# Shaping a minibinder for an archaeal HTH hxlR-type protein

Our target is an HTH hxlR-type domain-containing protein from a Euryarchaeota archaeon.

Target sequence: MDNLSTEVCDPRYGEVDNILEQLTKSKALHILMILDRSNRPVRFSELKDILDAPSTTVSRRLKELEDCDLIQREKDDEGRLTLYGPTEDTESLSPIMELLFDWVSVRFERNGE

Starting binder: QEWLRRFKENNRRARAVKRALGLADDEDDDAFEGVPLARAINLINLAANFILYVQEKRRRRAQ

Backbone model:
Amino acid sequence: MDNLSTEVCDPRYGEVDNILEQLTKSKALHILMILDRSNRPVRFSELKDILDAPSTTVSRRLKELEDCDLIQREKDDEGRLTLYGPTEDTESLSPIMELLFDWVSVRFERNGE
Amino acid sequence: QEWLRRFKENNRRARAVKRALGLADDEDDDAFEGVPLARAINLINLAANFILYVQEKRRRRAQ
């Protein structure tokens, strides 16, 4: 069996492609960064204000990220407001993003940039 | 939070730049944004906010 054929047909390539496509959609990574570092879950209106984006864009991105299990909806202490927070998957992604930043930074410094 | 104010300012600036260049702000599309100049502006803005995010992450770790 050809390893290249097996890897091309491997359904995990499709999953990697899907997550990368999702993360590169407008505002997706911005939302994850905000939620990861906000200390507490965030209201929709706060997200919209920080993102400076139409409500429909923010709402669609939030639903897509929820469907990917990267964010979750929560209620405030009084059960009245819908709040958004990260999931464990986003928390595990956070150090990967920091390593990417470090890797780029080292390359930039070596090139005298 | 201060880093979030800068996040917001970066996002406002990127939108203003796209508007000044006559680029439609059609970010409610499920597809990738296909206009190359608008995509470049969005990626530059993402990089700026990513720097703020890493700086905040490190600031909290140092506390």

Every structure and binding effect here, however plausible, is computed rather than measured.

## Design 1: D26->E and F32->I

We begin in the binder's loop, where D26 makes no lasting contact and F32 rests against the target's T24. According to the prediction, the variant with D26->E and F32->I binds better than the starting binder.

Yet neither new side chain settles against the target, so the contacts don't explain the gain. We keep both changes, and this becomes the parent, our best design so far.

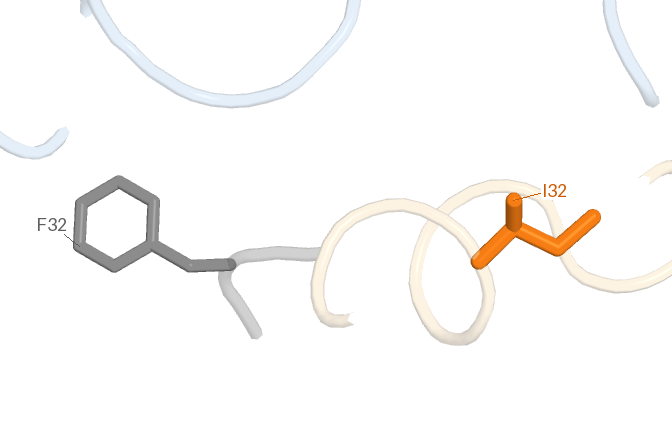
F32->I, with no target residue near enough to draw; in close-ups, old side chains are gray, new ones orange and target residues blue. Only one of the repeated predictions is pictured each time, with dashes for its possible hydrogen bonds; the discussion ignores those that don't recur across predictions.

## Design 2: R15->F, D29->E and L46->K

In the first helix, R15 forms a salt bridge with the target's D52. The loop's D29 holds target T57 through its backbone, and L46, in the second helix, leans on target L29 and H30. Carrying R15->F, D29->E and L46->K, the modelled complex appears far less stable than the parent's.

No reliable binding arrangement emerges. Removing a charge pair and pushing lysine into a hydrophobic contact could each be costly, but we can't separate them.

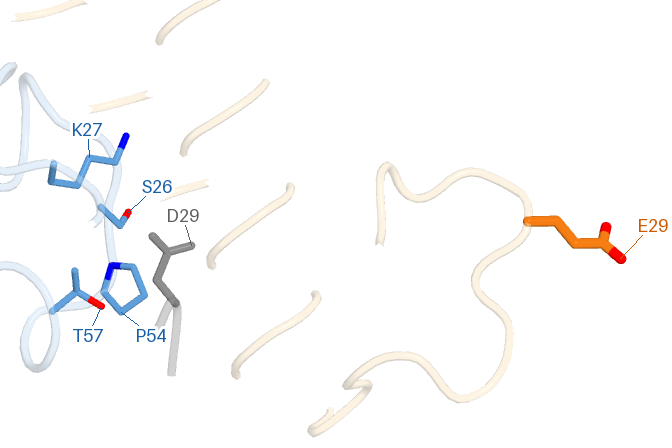
D29->E laid onto the parent's pose, with target S26, K27, P54 and T57.

## Design 3: F7->Y and E26->Y

F7, in the first helix, nestles among the target's H30, M33, I34 and I50, while E26 has no regular partner. Introducing F7->Y and E26->Y lowers the binder's predicted affinity.

Y7 keeps those neighbors and adds hydrogen bonding to H30, and Y26 stays free. Perhaps burying a hydroxyl in this greasy patch costs more than the bonding repays. Notice that extra contacts need not mean a better design.

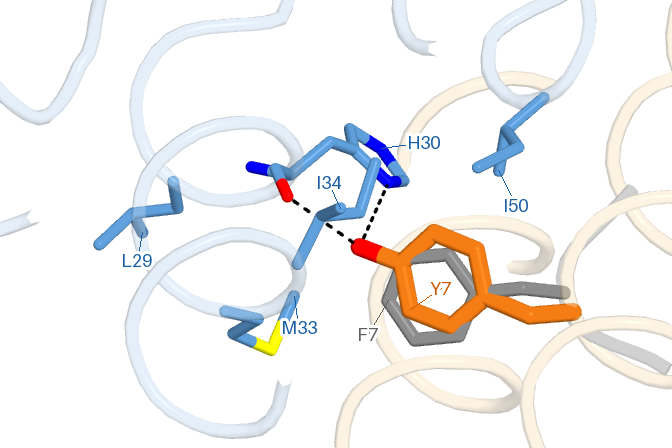
F7->Y among target L29, H30, M33, I34 and I50.

## Design 4: I51->T and K57->I

Now to the second helix. I51 touches the target's F101, and K57 lies against target R37, hydrogen bonds to S94 and pairs with E98. With I51->T and K57->I, predicted binding improves over the parent.

T51 still reaches F101, though the binder's R58 no longer does, and I57 keeps only the contact with R37. Isoleucine may help by covering that arginine's stem without bringing a positive charge alongside, although the threonine could also contribute. Both changes enter the new parent.

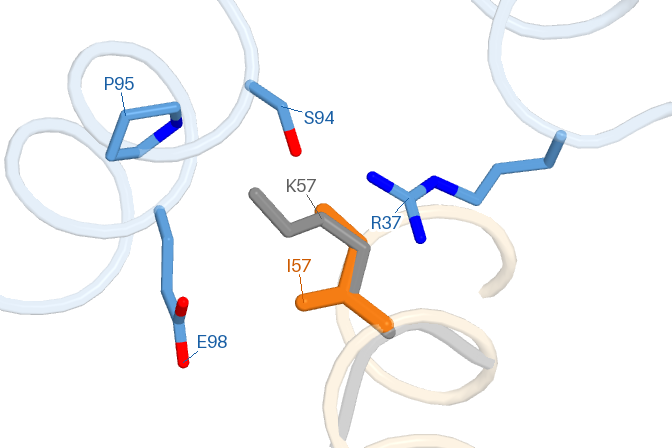
K57->I beside target R37, S94, P95 and E98.

## Design 5: F7->R and R15->Y

Recall that F7 occupies the hydrophobic patch around target M33 and I34, and R15 pairs with target D52. The variant with F7->R and R15->Y is predicted to bind much worse than the parent.

The model cannot place it with confidence. Probably the chemistry is mismatched at both sites: a charge where the target is oily, and a neutral ring where it is acidic.

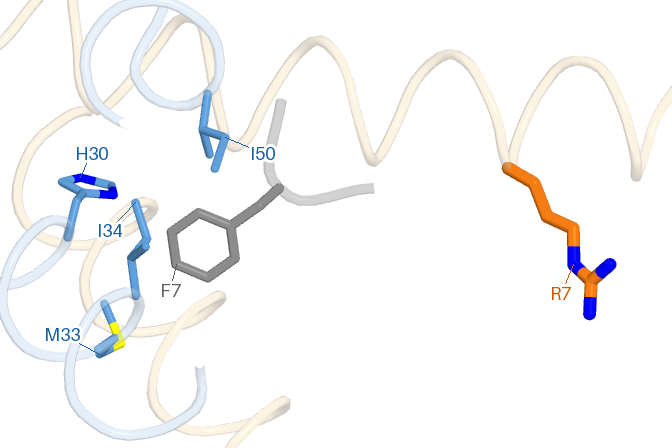
F7->R laid onto the parent's pose, with target H30, M33, I34 and I50.

## Design 6: E33->A, N42->D and F50->L

The loop's E33 just grazes target S26. In the second helix, N42 has no stable contact, while F50 lies across target M33, M97 and F101. With E33->A, N42->D and F50->L, the computed complex looks less stable than the parent's.

L50 keeps the same partners, and neither A33 nor D42 engages the target. The loop shifts, giving up backbone bonds to target T56 and T57, while D29 replaces D30 as partner to target R61. That rearrangement may be the cost.

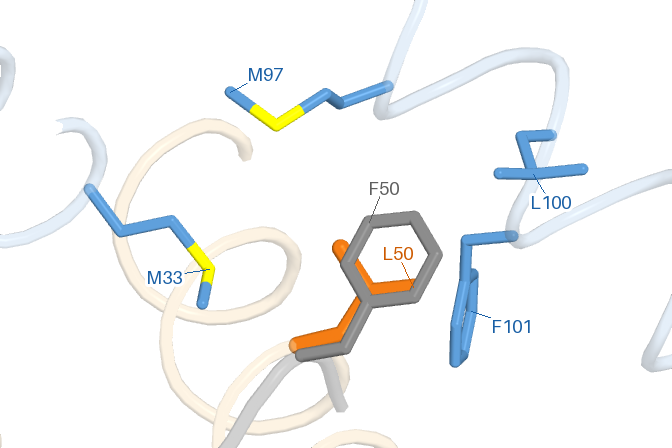
F50->L against target M33, M97, L100 and F101.

## Design 7: R15->V and E33->R

Here R15->V replaces the arginine paired with target D52, and E33->R reverses a charge that only brushes target S26. Together they reduce the expected affinity.

Valine still touches D52 but cannot form a salt bridge, which plausibly matters. R33 finds no partner, the loop again loses its backbone bonds to target T56 and T57, and the binder's L4 slips off target I50.

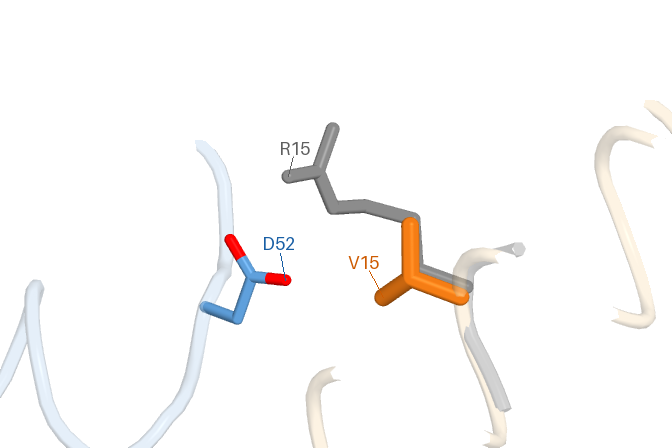
R15->V next to target D52.

## Design 8: Y53->M and R58->Y

Y53 does two jobs on the second helix: its ring sits among target M33, R37 and M97, and it hydrogen bonds to D36 and S94. R58 pairs with the target's E98 and D102. With Y53->M and R58->Y, modelled binding deteriorates sharply.

We get no trustworthy pose. Methionine lacks the hydroxyl and tyrosine lacks the charge, so the helix has likely lost important polar anchors.

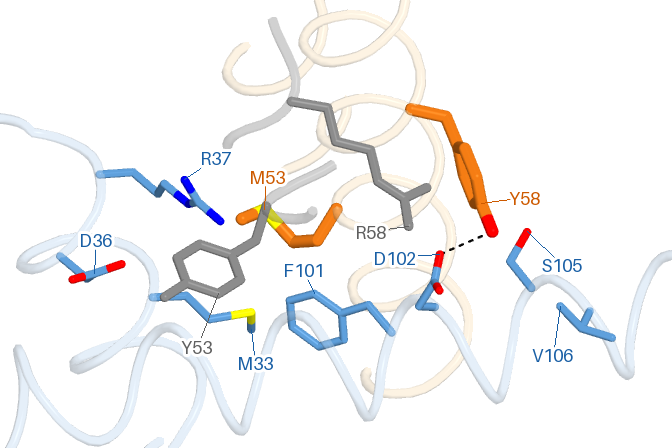
Y53->M and R58->Y, with target M33, D36, R37, F101 and D102 among the residues drawn.

## Design 9: R15->Y and D29->N

These changes neutralize R15, the partner of target D52, and D29, which rests on target T57. The prediction has this variant binding far worse than the parent.

Y15 makes no lasting contact, the binder's R12 also lets go of D52, and N29 merely skims target R60. Every replacement of R15 we have seen comes with a setback, suggesting that D52 wants a positive partner, though other changes are always present.

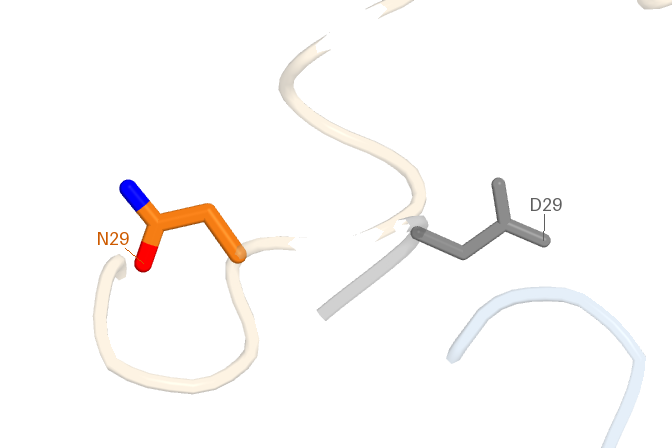
D29->N, with the old binder laid onto the new pose and no target residue near enough to draw.

## Design 10: D29->E, N42->D and F50->L

In the parent, D29 holds target T57, N42 is unengaged, and F50 covers target M33, M97 and F101. Carrying D29->E, N42->D and F50->L, the predicted complex appears less stable.

E29 loses T57, L50 loses M97, and D42 touches nothing consistently. The binder's E27 also releases target T56. As in design 6, which shares the last two changes, a loosened loop may be responsible.

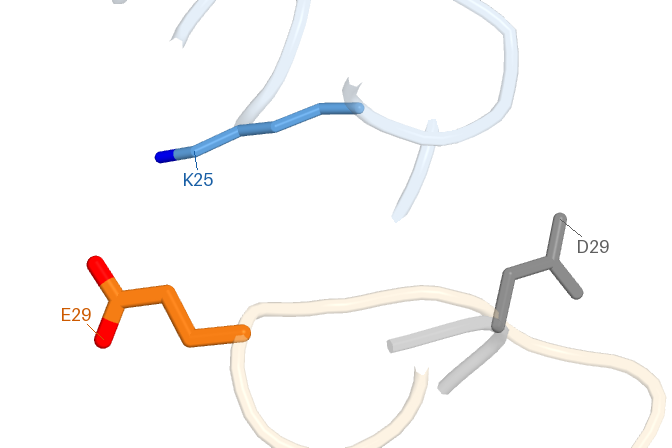
D29->E, with the old binder laid onto the new pose, near target K25.

## Design 11: N11->W, D30->Q and V54->Y

N11, in the first helix, hydrogen bonds to the backbone of target I50. The loop's D30 pairs with target R60 and R61, and V54, in the second helix, meets target E98 and F101. Introducing N11->W, D30->Q and V54->Y greatly lowers the computed affinity.

The binder's placement becomes uncertain. Large rings may crowd sites that suit small residues, and glutamine gives up the charge facing the arginines.

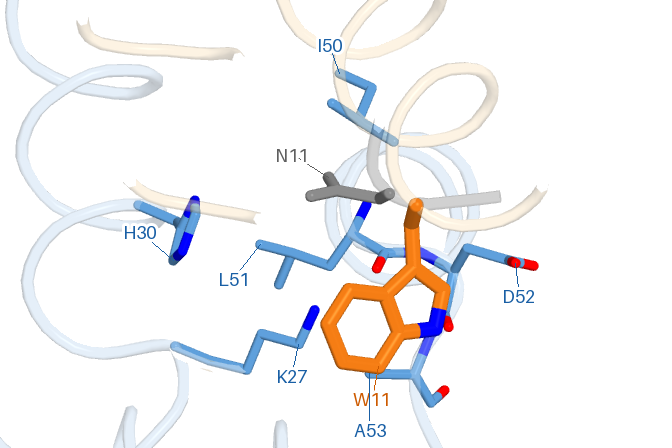
N11->W laid onto the parent's pose, near target K27, H30, I50, L51, D52 and A53.

## Design 12: E27->D and I57->K

E27 bonds through its backbone to target T56, and I57 lies on target R37. With E27->D and I57->K, predicted binding falls below the parent's.

K57 regains target S94 and E98, but puts its positive charge close to R37. D27 bonds to target S26 instead, and the loop loses contacts with target T57 and R60. Either repulsion or the loop's movement could explain the decline.

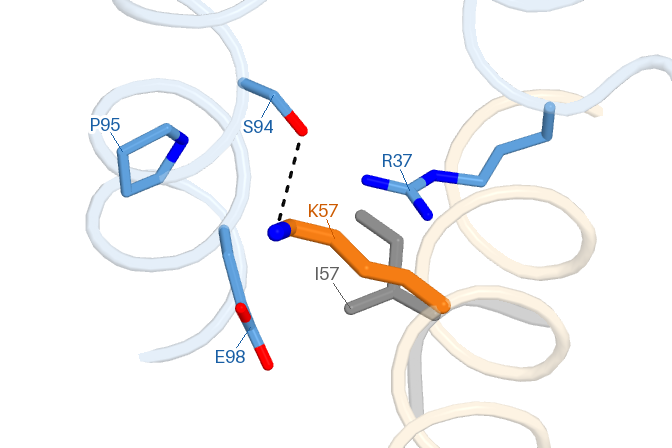
I57->K beside target R37, S94, P95 and E98.

## Design 13: E26->D and I57->K

Now the same lysine, replacing the isoleucine on target R37, comes with a shortening of E26, which lightly touches target P54. According to the prediction, this variant binds worse than the parent.

D26 has no partner, and the loop releases target T56. K57 bonds to target S94 and again sits near R37, this time without the salt bridge to E98. The repeat strengthens our suspicion of lysine here, without isolating it.

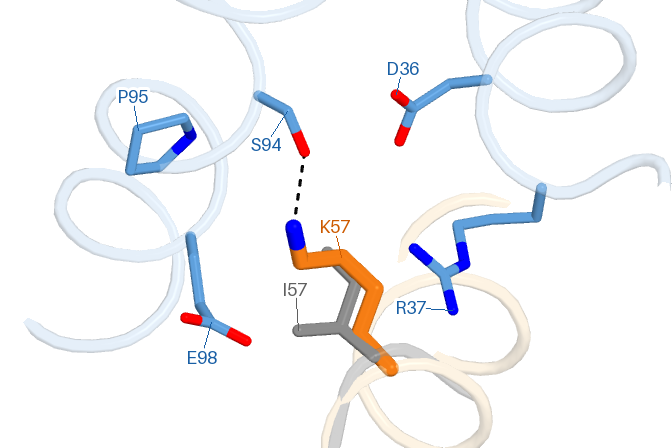
I57->K with target D36, R37, S94, P95 and E98.

## Design 14: N11->E, D28->W and Y53->D

N11 bonds to the backbone of target I50, the loop's D28 engages target T57 and R60, and Y53 spans the patch around target M33 and D36. With N11->E, D28->W and Y53->D, the modelled complex appears far less stable than the parent's.

No convincing pose results. Aspartate at 53 would strip away the ring and face another acid, D36, while the other changes would disturb polar contacts. Any of these could matter.

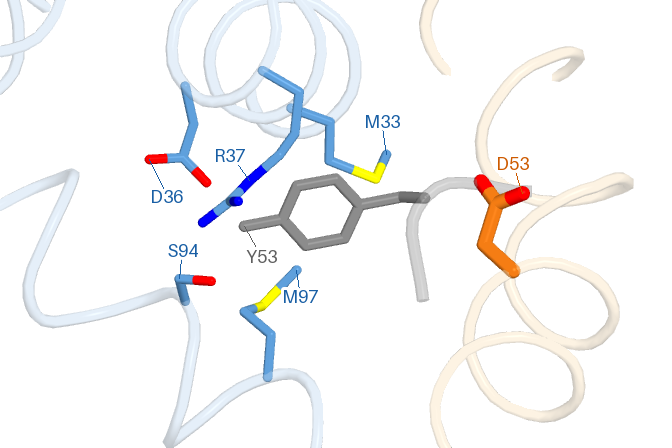
Y53->D laid onto the parent's pose, with target M33, D36, R37, S94 and M97.

## Design 15: D29->E, I32->Y and F50->L

D29 rests on target T57, I32 has no regular contact, and F50 covers target M33, M97 and F101. Introducing D29->E, I32->Y and F50->L raises the predicted affinity.

The longer E29 keeps T57, hydrogen bonds to target S26 and forms a salt bridge with K27. L50 retains M33 and M97, and the binder's R15 adds a bond to the backbone of target D52.

Compare design 10, which has N42->D in place of I32->Y and leaves E29 unattached. Glutamate's reach seems useful only in the right setting. Y32 makes no steady target contact, so it may help position the loop, or D42 may have been the obstacle. All three changes go into the new parent.

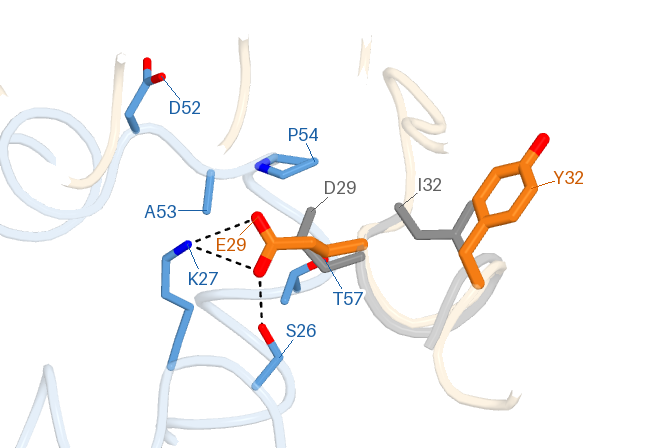
D29->E and I32->Y, with target S26, K27, D52, A53, P54 and T57.

## Design 16: L50->F and I57->M

L50 sits on target M33 and M97, and I57 on target R37. With L50->F and I57->M, computed binding weakens relative to the parent.

F50 gains F101 but loses M33, M57 touches both R37 and E98, and the binder's L4 leaves target I34. Packing may be poorer around M33 and I34. Methionine is neutral, so charge repulsion cannot explain this result; isoleucine's compact shape may count too.

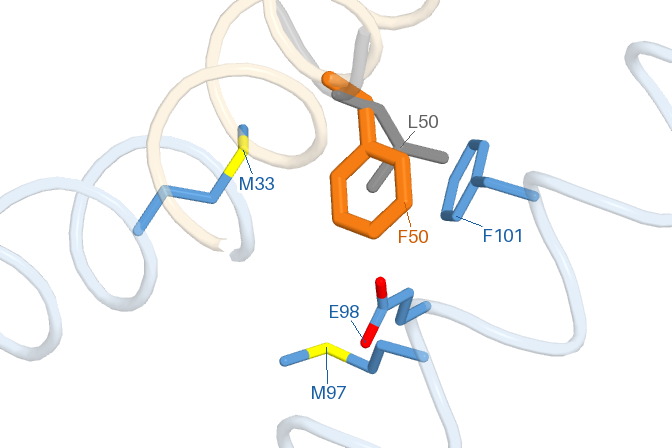
L50->F against target M33, M97, E98 and F101.

## What this target wants

Our best binder is design 15, predicted to bind far better than the start, with a confidently modelled interface. It carries D26->E, D29->E, F32->Y, F50->L, I51->T and K57->I.

Final binder: QEWLRRFKENNRRARAVKRALGLADEEDEDAYEGVPLARAINLINLAANLTLYVQEIRRRRAQ

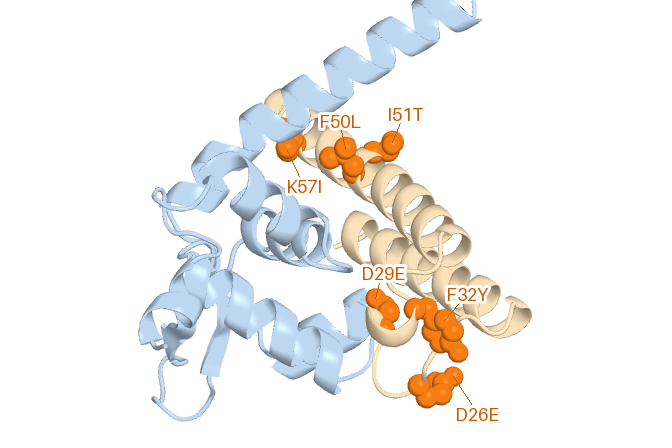
The whole final complex, with the target pale blue, the binder pale orange and side chains that differ from the start as orange spheres.

Because changes always come in groups, the lessons for single positions are inferences. The predictions favor a hydrophobic center: binder F7 against target M33, I34 and I50, L46 against L29 and H30, and L50 against M33 and M97. Binder Y53 supplies both a ring and hydrogen bonds to target D36 and S94. Modest side chains suit binder positions 11, 51 and 54, and isoleucine suits 57.

Around that center, they favor complementary charges. Binder R15 meets target D52, and R58 meets E98 and D102. In the binder's acidic loop, D28 and D30 face the target's arginines around position 60, while E29 reaches target K27.

What should we avoid? The predictions disfavor designs that put polar or charged groups at binder positions 7 or 46, bulky rings at 11 or 54, or lysine beside target R37, and those that give up R15 or Y53. Above all, they favor keeping these anchors together, with the loop still seated on the target.